# Side-chain swaps in a minibinder against ubiquitin-conjugating enzyme E2 U

The target was ubiquitin-conjugating enzyme E2 U.

Target sequence: MYSRAYILLKREFQELKNNNYEGITAFPISEDMMQWDVDIEGLQNTIWHGAVFQLRINFTAEYNFVPPVVKFRTIPFHPNVDPHSGKPCIDFLDSPHKWNRSYTLSSILLTLQVMLSNPVLENPVNLEAAHILMKDETLYRLIILRLFHRPLPCKK

Starting binder sequence: GEVEEHTLDTPPGPTLDDFEESLRIMLRVFARYNPEEEVRVEASVRDHVVTVIIRIGDDTLIIRFRVPAFDDDDSRRMLRALVARFDAERQ

Backbone model:
């Protein structure tokens, strides 16, 4: 007997394959479909294009009534990503009351891709990244280009 | 190692104090993302061009920018003090 989450994730995997979203690769790494590895490249015409970030996404059997847990394994230096845990600060992932069953795996991944080049500077989780971006945008660009357009060790 | 150079059209940051803070943050971040490498910095000024040299292991990042000519002693003193603080880290 397959769970609702399993059946839904199988369908969403096929939709990802069919749509071939630019800069996004996602694969389940467990037979129950609950653990996924994801690669996200930043959007074209941004400083993030050419940088690829590895993520782990963990679903539960309650998907899609509850959001998955998302963490960057390649942690970007970014105002909205926790510099120690790699957890992105995104409302609908952080608060179950803001999660909506209309959200899909592809919409989550596209939101994460857009977040890289569209930081929210109000109450950032990475104060250092927010400081440099606000005060020294040119230095911020140099940091991103130096750090993420070269191979980096993945965080365990 | 690899050498990467960048020339900026304007000084980074709104003030020299903001630039110093941003540079120190940048060095901490480079060290955090390169934990097995030594990160060193030196800076100098000549003919109104500031040169900042950042060494990350065998790799080198060079940032140059022109500062306006200063008419007052306070601005010149602040720039020289800033440069001296980073140059002294070599010693």
């Amino acid at each position: 007997m397959y769970s609702r989450a399993y059946i839904l994730l199988k369908r969403e995997f096929q939709e990802l394959k069919n749509n071939n979203y630019e800069g996004i690769t996602a694969f389940p790494i467990s037979e129950d479909m609950m653990q996924w590895d994801v690669d996200i490249e930043g959007l074209q015409n941004t400083i993030w294009h050419g940088a690829v970030f590895q993520l782990r996404i963990n679903f539960t059997a309650e998907y899609n009534f509850v959001p998955p847990v998302v963490k960057f394994r390649t942690i970007p230096f970014h105002p909205n990503v926790d510099p120690h845990s790699g957890k992105p600060c995104i409302d609908f992932l952080d608060s179950p009351h803001k999660w909506n069953r209309s959200y899909t795996l592809s919409s989550i991944l596209l939101t994460l891709q857009v977040m890289l080049s569209n930081p929210v500077l109000e109450n950032p989780v990475n104060l250092e990244a927010a400081h440099i971006l606000m005060k020294d945008e040119t230095l911020y660009r140099l940091i991103i280009l130096r750090l993420f357009h070269r191979p980096l060790p993945c965080k365990k | 190692g690899e050498v990467e150079e960048h020339t900026l059209d304007t000084p980074p940051g709104p003030t020299l104090d903001d630039f110093e803070e941003s540079l120190r943050i940048m060095l901490r971040v480079f060290a955090r993302y390169n934990p097995e490498e030594e990160v060193r910095v030196e800076a100098s000024v000549r003919d109104h061009v500031v040169t900042v040299i950042i060494r990350i292991g065998d790799d080198t990042l060079i940032i140059r920018f022109r500062v306006p000519a200063f008419d007052d002693d306070d601005s010149r003193r602040m720039l020289r003090a800033l440069v001296a603080r980073f140059d002294a880290e070599r010693q």

All structures and binding outcomes described here were computed predictions, and none came from an assay.

## Variant 1: E4Y

Glu4, in the binder's first strand, formed a salt bridge with target Arg146. Bearing the E4Y swap, the binder was predicted to bind less strongly, and the starting design remained the running best.

Tyr4 only grazed target Leu142 and Arg146, and binder Ile63 lost contact with Leu142. Binder Glu37 picked up a salt bridge to Arg146, but this apparently did not make up for removing the negative charge at position 4.

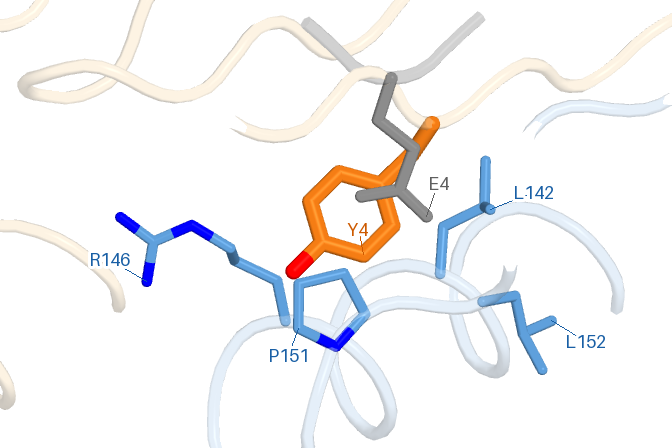
E4Y, with the old side chain in gray, the new one in orange, and target Leu142, Arg146, Pro151 and Leu152 in blue. In every panel, a dashed line is a polar contact in that particular model; only those that persist from model to model count as bonds in the text.

## Variant 2: N34Y

Asn34, in the loop after the binder's first helix, made only glancing contact with target Leu147. Introducing N34Y raised the predicted affinity, and this variant became the running best.

Tyr34 lay against Leu147 and hydrogen-bonded to the backbone of target Arg146. Elsewhere, binder Leu8, Asp18 and Phe65 gained contacts with target Leu142, His131 and Leu139, respectively. Tyrosine probably suited the site because its ring could cover a hydrophobic side chain while its hydroxyl reached a polar backbone.

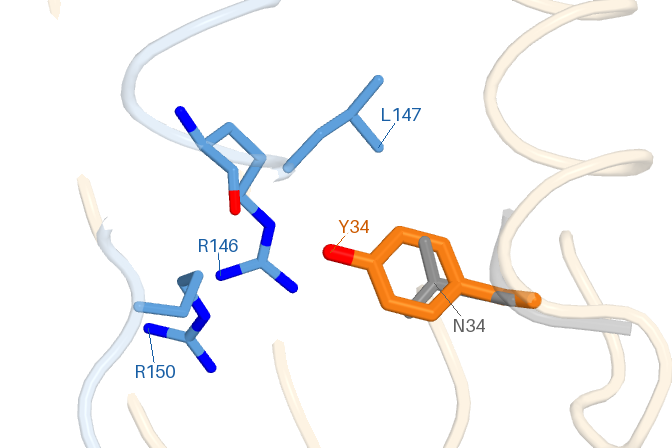
N34Y beside target Arg146, Leu147 and Arg150.

## Variant 3: H6M/Y33Q

Binder His6, in the first strand, rested on target Leu142. Tyr33, in the first helix, contacted target Ile75, Phe77, Leu147 and Phe148 and hydrogen-bonded to the backbone of the first two. For predicted binding, H6M/Y33Q was roughly neutral, and it was not kept.

Met6 still met Leu142, whereas Gln33 retained only Leu147. Binder Phe30 and Leu61 gained packing, but the contacts did not readily explain why losing so well connected a ring cost so little.

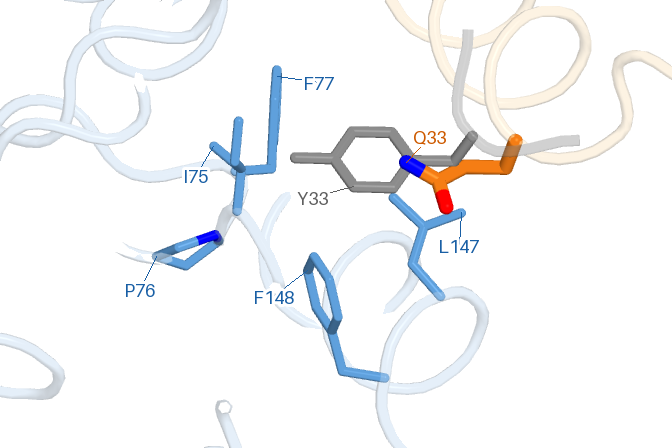
Y33Q with target Ile75, Pro76, Phe77, Leu147 and Phe148.

## Variant 4: V29A/F30D

In the binder's first helix, Val29 touched target Phe77, and Phe30 lay against target Arg146 and Leu147. V29A/F30D was notable because it severely impaired modelled binding. The running best was unchanged.

The binder shifted on the target, both new side chains merely brushed Leu147, and binder Glu4 lost its bridge to Arg146. Removing hydrophobic bulk and putting a carboxylate beside a leucine were both plausible causes, which this variant could not separate.

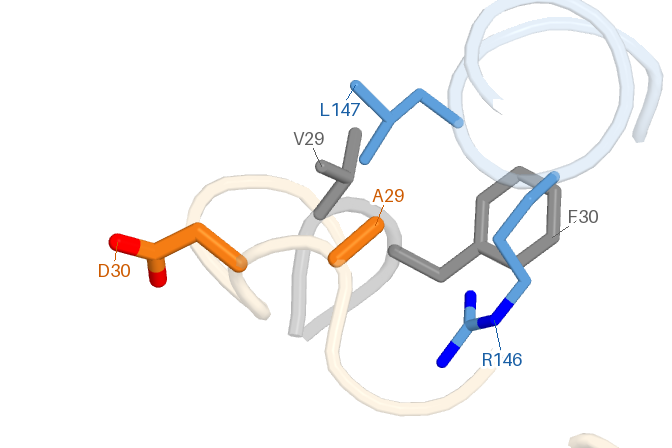
V29A/F30D near target Arg146 and Leu147, with the old binder laid onto the new pose.

## Variant 5: I25L/F30V

Ile25, in the same binder helix, sat against target Glu128, His131 and Ile132, while Phe30 covered target Arg146 and Leu147. The model suggested that I25L/F30V left affinity far lower than before, and the pair was dropped.

The binder could not be placed reliably, so there were no new contacts to interpret. Both swaps preserved hydrophobic character, which hinted that size or shape mattered at one or both positions.

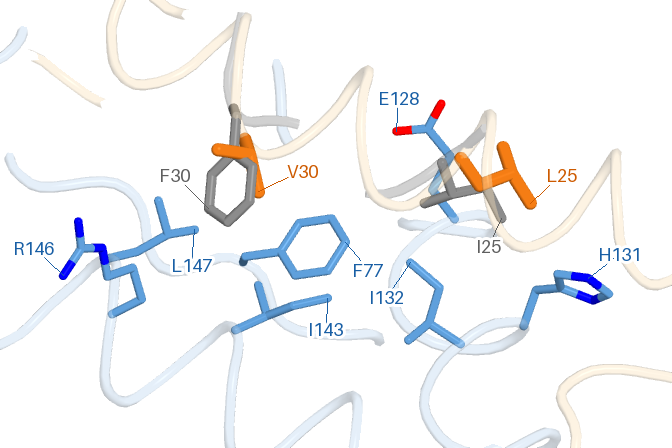
I25L/F30V with target Phe77, Glu128, His131, Ile132, Ile143, Arg146 and Leu147.

## Variant 6: E37Y

Glu37, in a binder loop, had no lasting contact with the target. The forecast for E37Y was little or no change in binding, and the running best stood.

Tyr37 reached target Pro153 and Lys155 and hydrogen-bonded to the Pro153 backbone, while binder Tyr34 also met Pro153. These additions brought no clear benefit, perhaps because holding a segment near the end of the target chain in place carried a cost of its own.

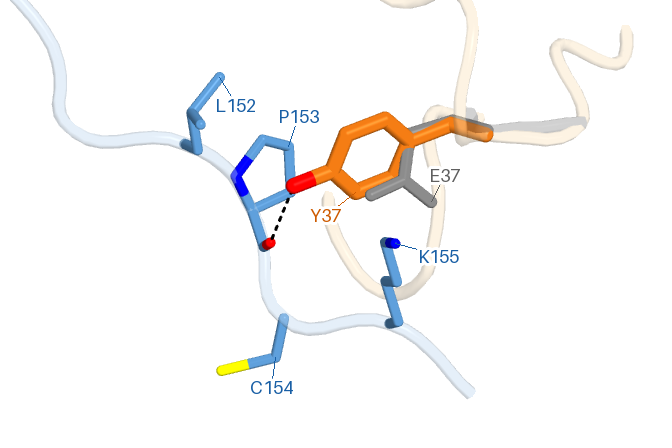
E37Y beside target Leu152, Pro153, Cys154 and Lys155.

## Variant 7: F30V

Binder Phe30, the helix residue lying against target Arg146 and Leu147, was next changed alone. Bearing F30V, the binder was predicted to bind far less strongly, so Phe30 stayed.

Val30 kept only Leu147, and the binder settled into a different position, losing contacts from Leu8 and Asp18 while gaining others along the helix. A short, branched side chain probably could not fill the space of the ring. This swap alone could have accounted for the result of I25L/F30V, leaving the effect of I25L unknown.

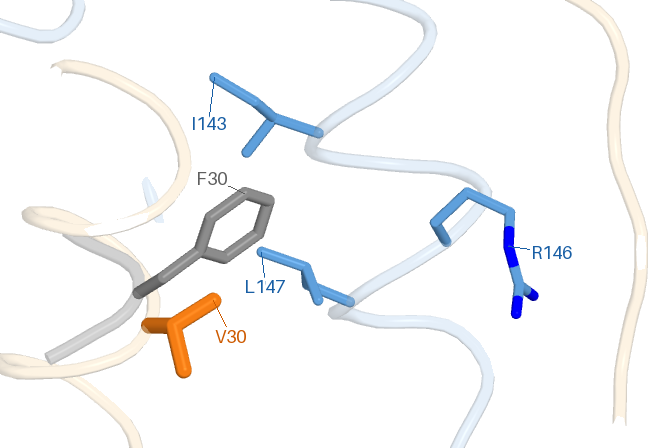
F30V with target Ile143, Arg146 and Leu147.

## Variant 8: E4S/R28K

Binder Glu4 formed a salt bridge with target Arg146, and Arg28, in the first helix, formed another with target Glu128. Introducing E4S/R28K sharply lowered the computed affinity, and neither swap was carried forward.

Lys28 preserved the bridge to Glu128, but Ser4 made no persistent contact. The missing acid was the likelier cause, in keeping with E4Y, although a cost from replacing arginine with lysine could not be excluded.

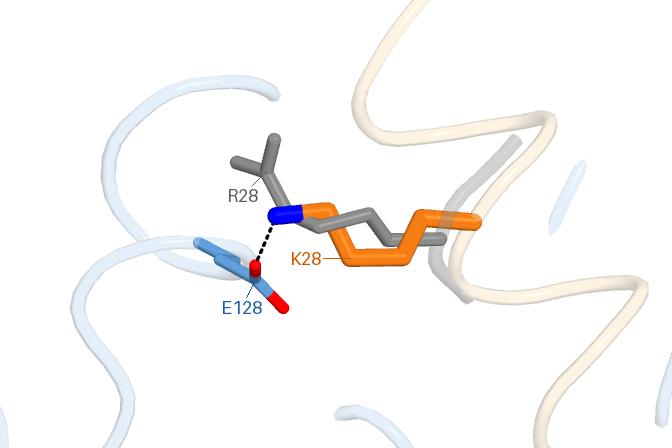
R28K beside target Glu128.

## Variant 9: E21H/Y34L

Glu21, in the binder's first helix, leaned on target His131, and loop residue Tyr34 engaged target Leu147 and the Arg146 backbone. For predicted binding, E21H/Y34L was detrimental, and the running best stood.

His21 still touched His131 and Leu34 still touched Leu147, but the hydrogen bond to Arg146 was gone. This suggested that tyrosine supplied more than hydrophobic contact at position 34, though His21 may have shared in the loss.

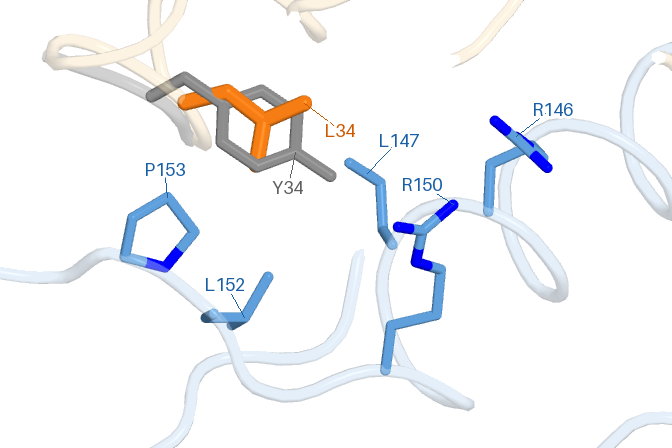
Y34L with target Arg146, Leu147, Arg150, Leu152 and Pro153.

## Variant 10: V29L

Val29, in the binder's first helix, rested against target Phe77. V29L deserved attention because a single added carbon greatly impaired predicted binding. Val29 was retained.

Leu29 touched both Phe77 and target Leu147, yet binder Asp18 and Ile25 lost interactions with target His131, and binder Leu8 parted from target Leu142. The longer side chain may have acted as a wedge, gaining a local contact while disturbing the fit farther away.

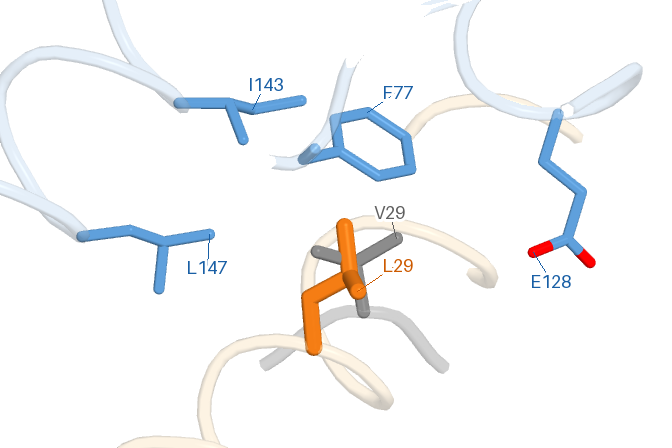
V29L among target Phe77, Glu128, Ile143 and Leu147.

## Variant 11: L8T

Leu8, in the binder's first strand, nestled against Thr138, Leu139 and Leu142 on a target helix. The model suggested that L8T left affinity lower than before, and the swap was discarded.

Thr8 made only slight contact with target Asp136. Being shorter and more polar, threonine presumably could not cover the largely hydrophobic patch that leucine had occupied.

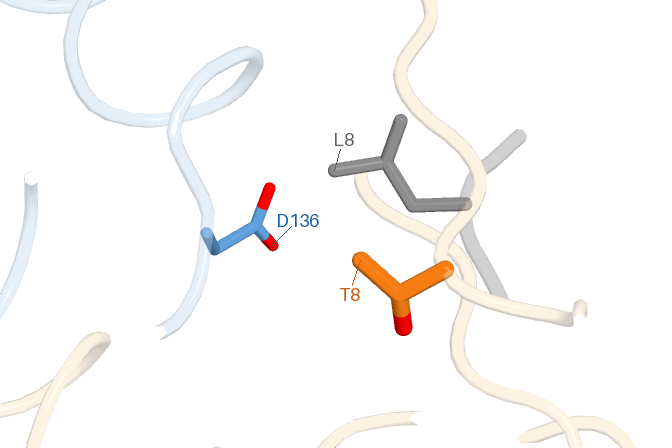
L8T near target Asp136, with the old binder laid onto the new pose.

## Variant 12: D18R/E21D

In the binder's first helix, Asp18 formed a salt bridge with target Lys135 and a backbone hydrogen bond to target His131, which Glu21 also touched. The forecast for D18R/E21D was weaker binding, and the pair was not kept.

Arg18 put a positive charge close to Lys135, the shorter Asp21 scarcely reached His131, and binder Ser22 lost its hydrogen bond to that histidine. Charge repulsion and looser packing could each have contributed.

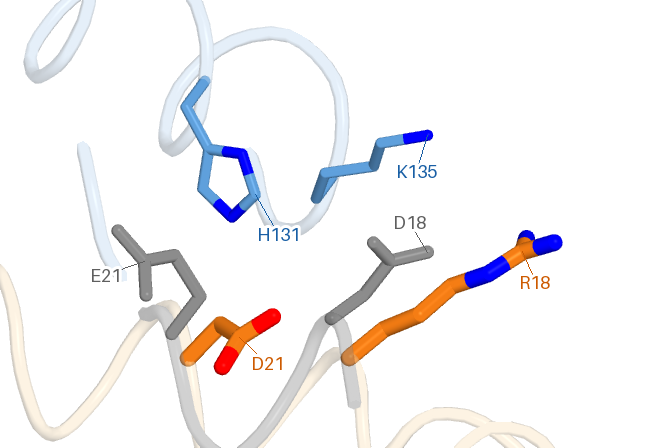
D18R/E21D beside target His131 and Lys135.

## Variant 13: E2P/E4N

Glu2, in the binder's opening loop, and Glu4 formed salt bridges with target Arg150 and Arg146, respectively. Bearing E2P/E4N, the binder was expected to bind much less strongly, and both glutamates stayed.

Neither Pro2 nor Asn4 held on to the target. As with E4Y, binder Glu37 paired with Arg146 without rescuing the design. The arginines seemed to favor acidic partners at this end of the binder, although proline might also have altered the backbone.

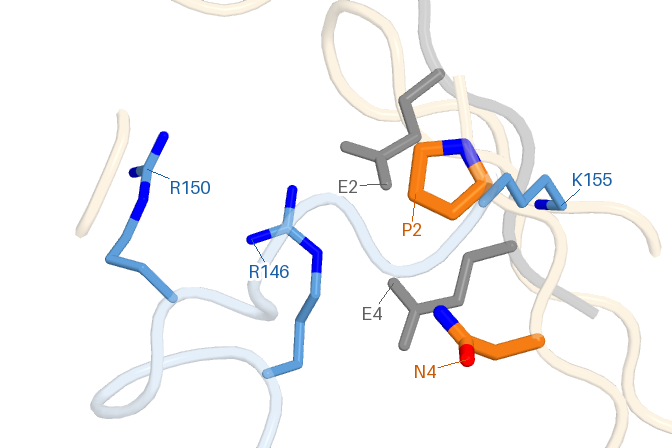
E2P/E4N with target Arg146, Arg150 and Lys155.

## Variant 14: L8K/E21P

Binder Leu8 covered target Thr138, Leu139 and Leu142, and binder Glu21 touched target His131. Introducing L8K/E21P lowered the predicted affinity, leaving the running best in place.

Lys8 found no stable partner. Pro21 still met His131, but binder Glu4 and Asp18 lost interactions. Uncovering the hydrophobic patch probably hurt, as with L8T, and a proline within the helix may have added strain.

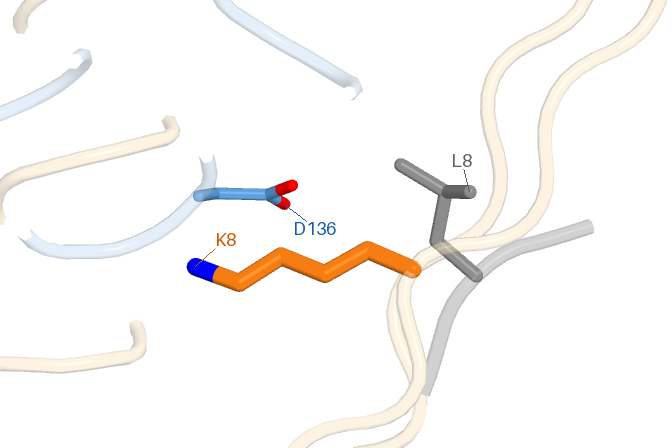
L8K near target Asp136, with the old binder laid onto the new pose.

## Variant 15: P14M/E37Y

Both positions lay in binder loops, where Pro14 skimmed target Lys135 and Glu37 had no regular partner. For computed binding, P14M/E37Y was beneficial, and both swaps joined N34Y in the running best.

Met14 lay against target Lys135 and Asp136. Tyr37 contacted target Leu152, Pro153 and Lys155 and hydrogen-bonded to the Pro153 backbone. Since E37Y alone had been about neutral, the gain probably depended on the longer, more flexible methionine, acting either alone or together with the tyrosine.

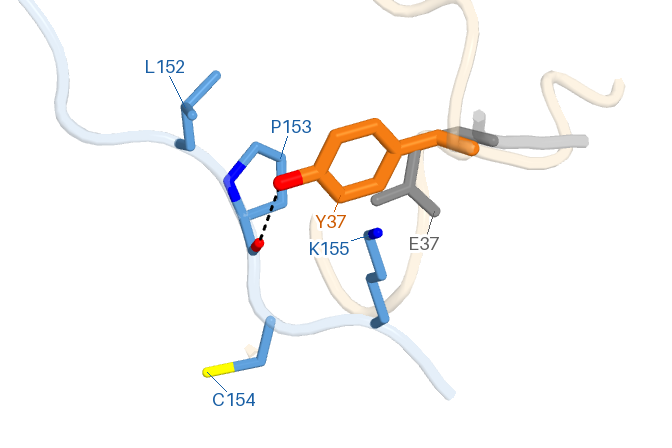
E37Y with target Leu152, Pro153, Cys154 and Lys155.

## Variant 16: E36D

Binder loop residue Glu36 formed a salt bridge with target Lys155. E36D was instructive because it hardly moved predicted binding. It was not adopted.

The shorter Asp36 lost the bridge and only brushed Lys155. That ion pair apparently contributed little, as is common when water can readily solvate both partners.

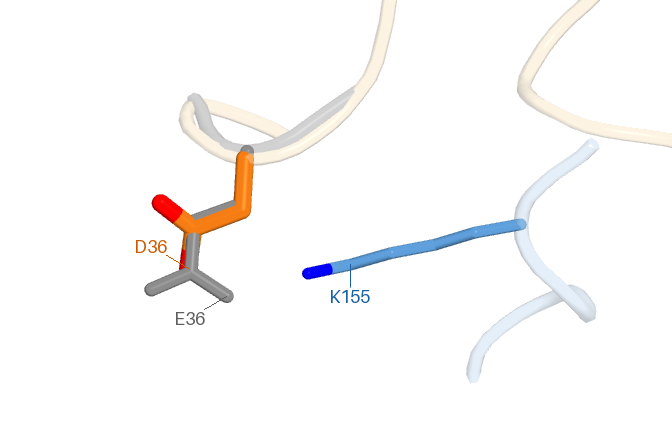
E36D beside target Lys155.

## Variant 17: D18E

Asp18, in the binder's first helix, touched target His131 and formed a salt bridge with target Lys135. The model suggested that D18E left affinity about where it was, and Asp18 was retained.

Glu18 gave up the His131 contact but kept the bridge. Taken with D18R/E21D, this suggested that charge mattered more than length here.

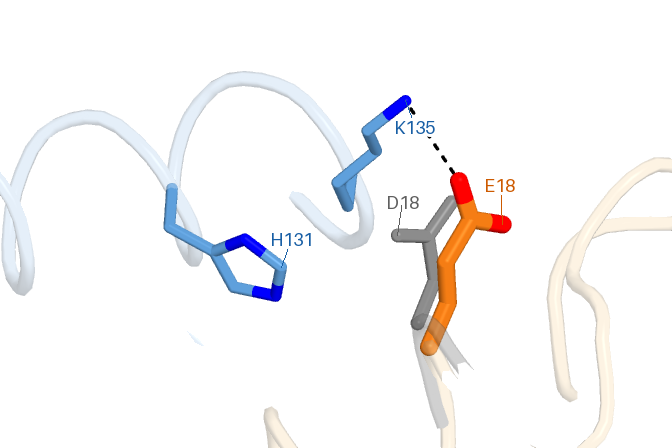
D18E beside target His131 and Lys135.

## The final design

The overall best design carried P14M/N34Y/E37Y. It was predicted to bind far better than the starting binder, and its interface was modelled with confidence.

Final binder sequence: GEVEEHTLDTPPGMTLDDFEESLRIMLRVFARYYPEYEVRVEASVRDHVVTVIIRIGDDTLIIRFRVPAFDDDDSRRMLRALVARFDAERQ

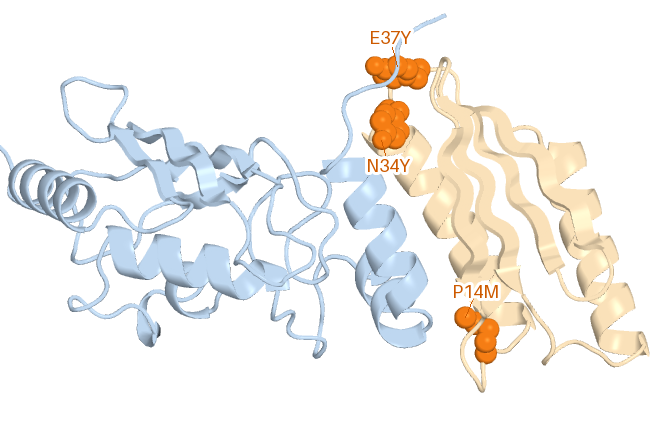
The whole final complex, with the target in pale blue, the binder in pale orange and the side chains that differ from the start as orange spheres.

## What this target wants from a binder

The predictions favored a closely fitted hydrophobic center. This meant a large ring at binder position 30 against target Ile143, Arg146 and Leu147, a compact valine at 29 against target Phe77, and a leucine at 8 across target Thr138, Leu139 and Leu142.

Around that center, they favored complementary charges, most clearly binder Glu4 opposite target Arg146. Paired swaps also supported an acid at binder position 2 for target Arg150 and at 18 for target Lys135, where either acid served. In the binder's loops, the model preferred Tyr34, which combined packing with a hydrogen bond to the target backbone, and Met14 together with Tyr37.

The changes to avoid, by these predictions, were shrinking binder Phe30, enlarging Val29, making position 8 polar, removing the acid at 4 and, less certainly, placing a positive charge beside target Lys135. Contacts alone were an imperfect guide, since H6M/Y33Q and E36D gave some up at little predicted cost.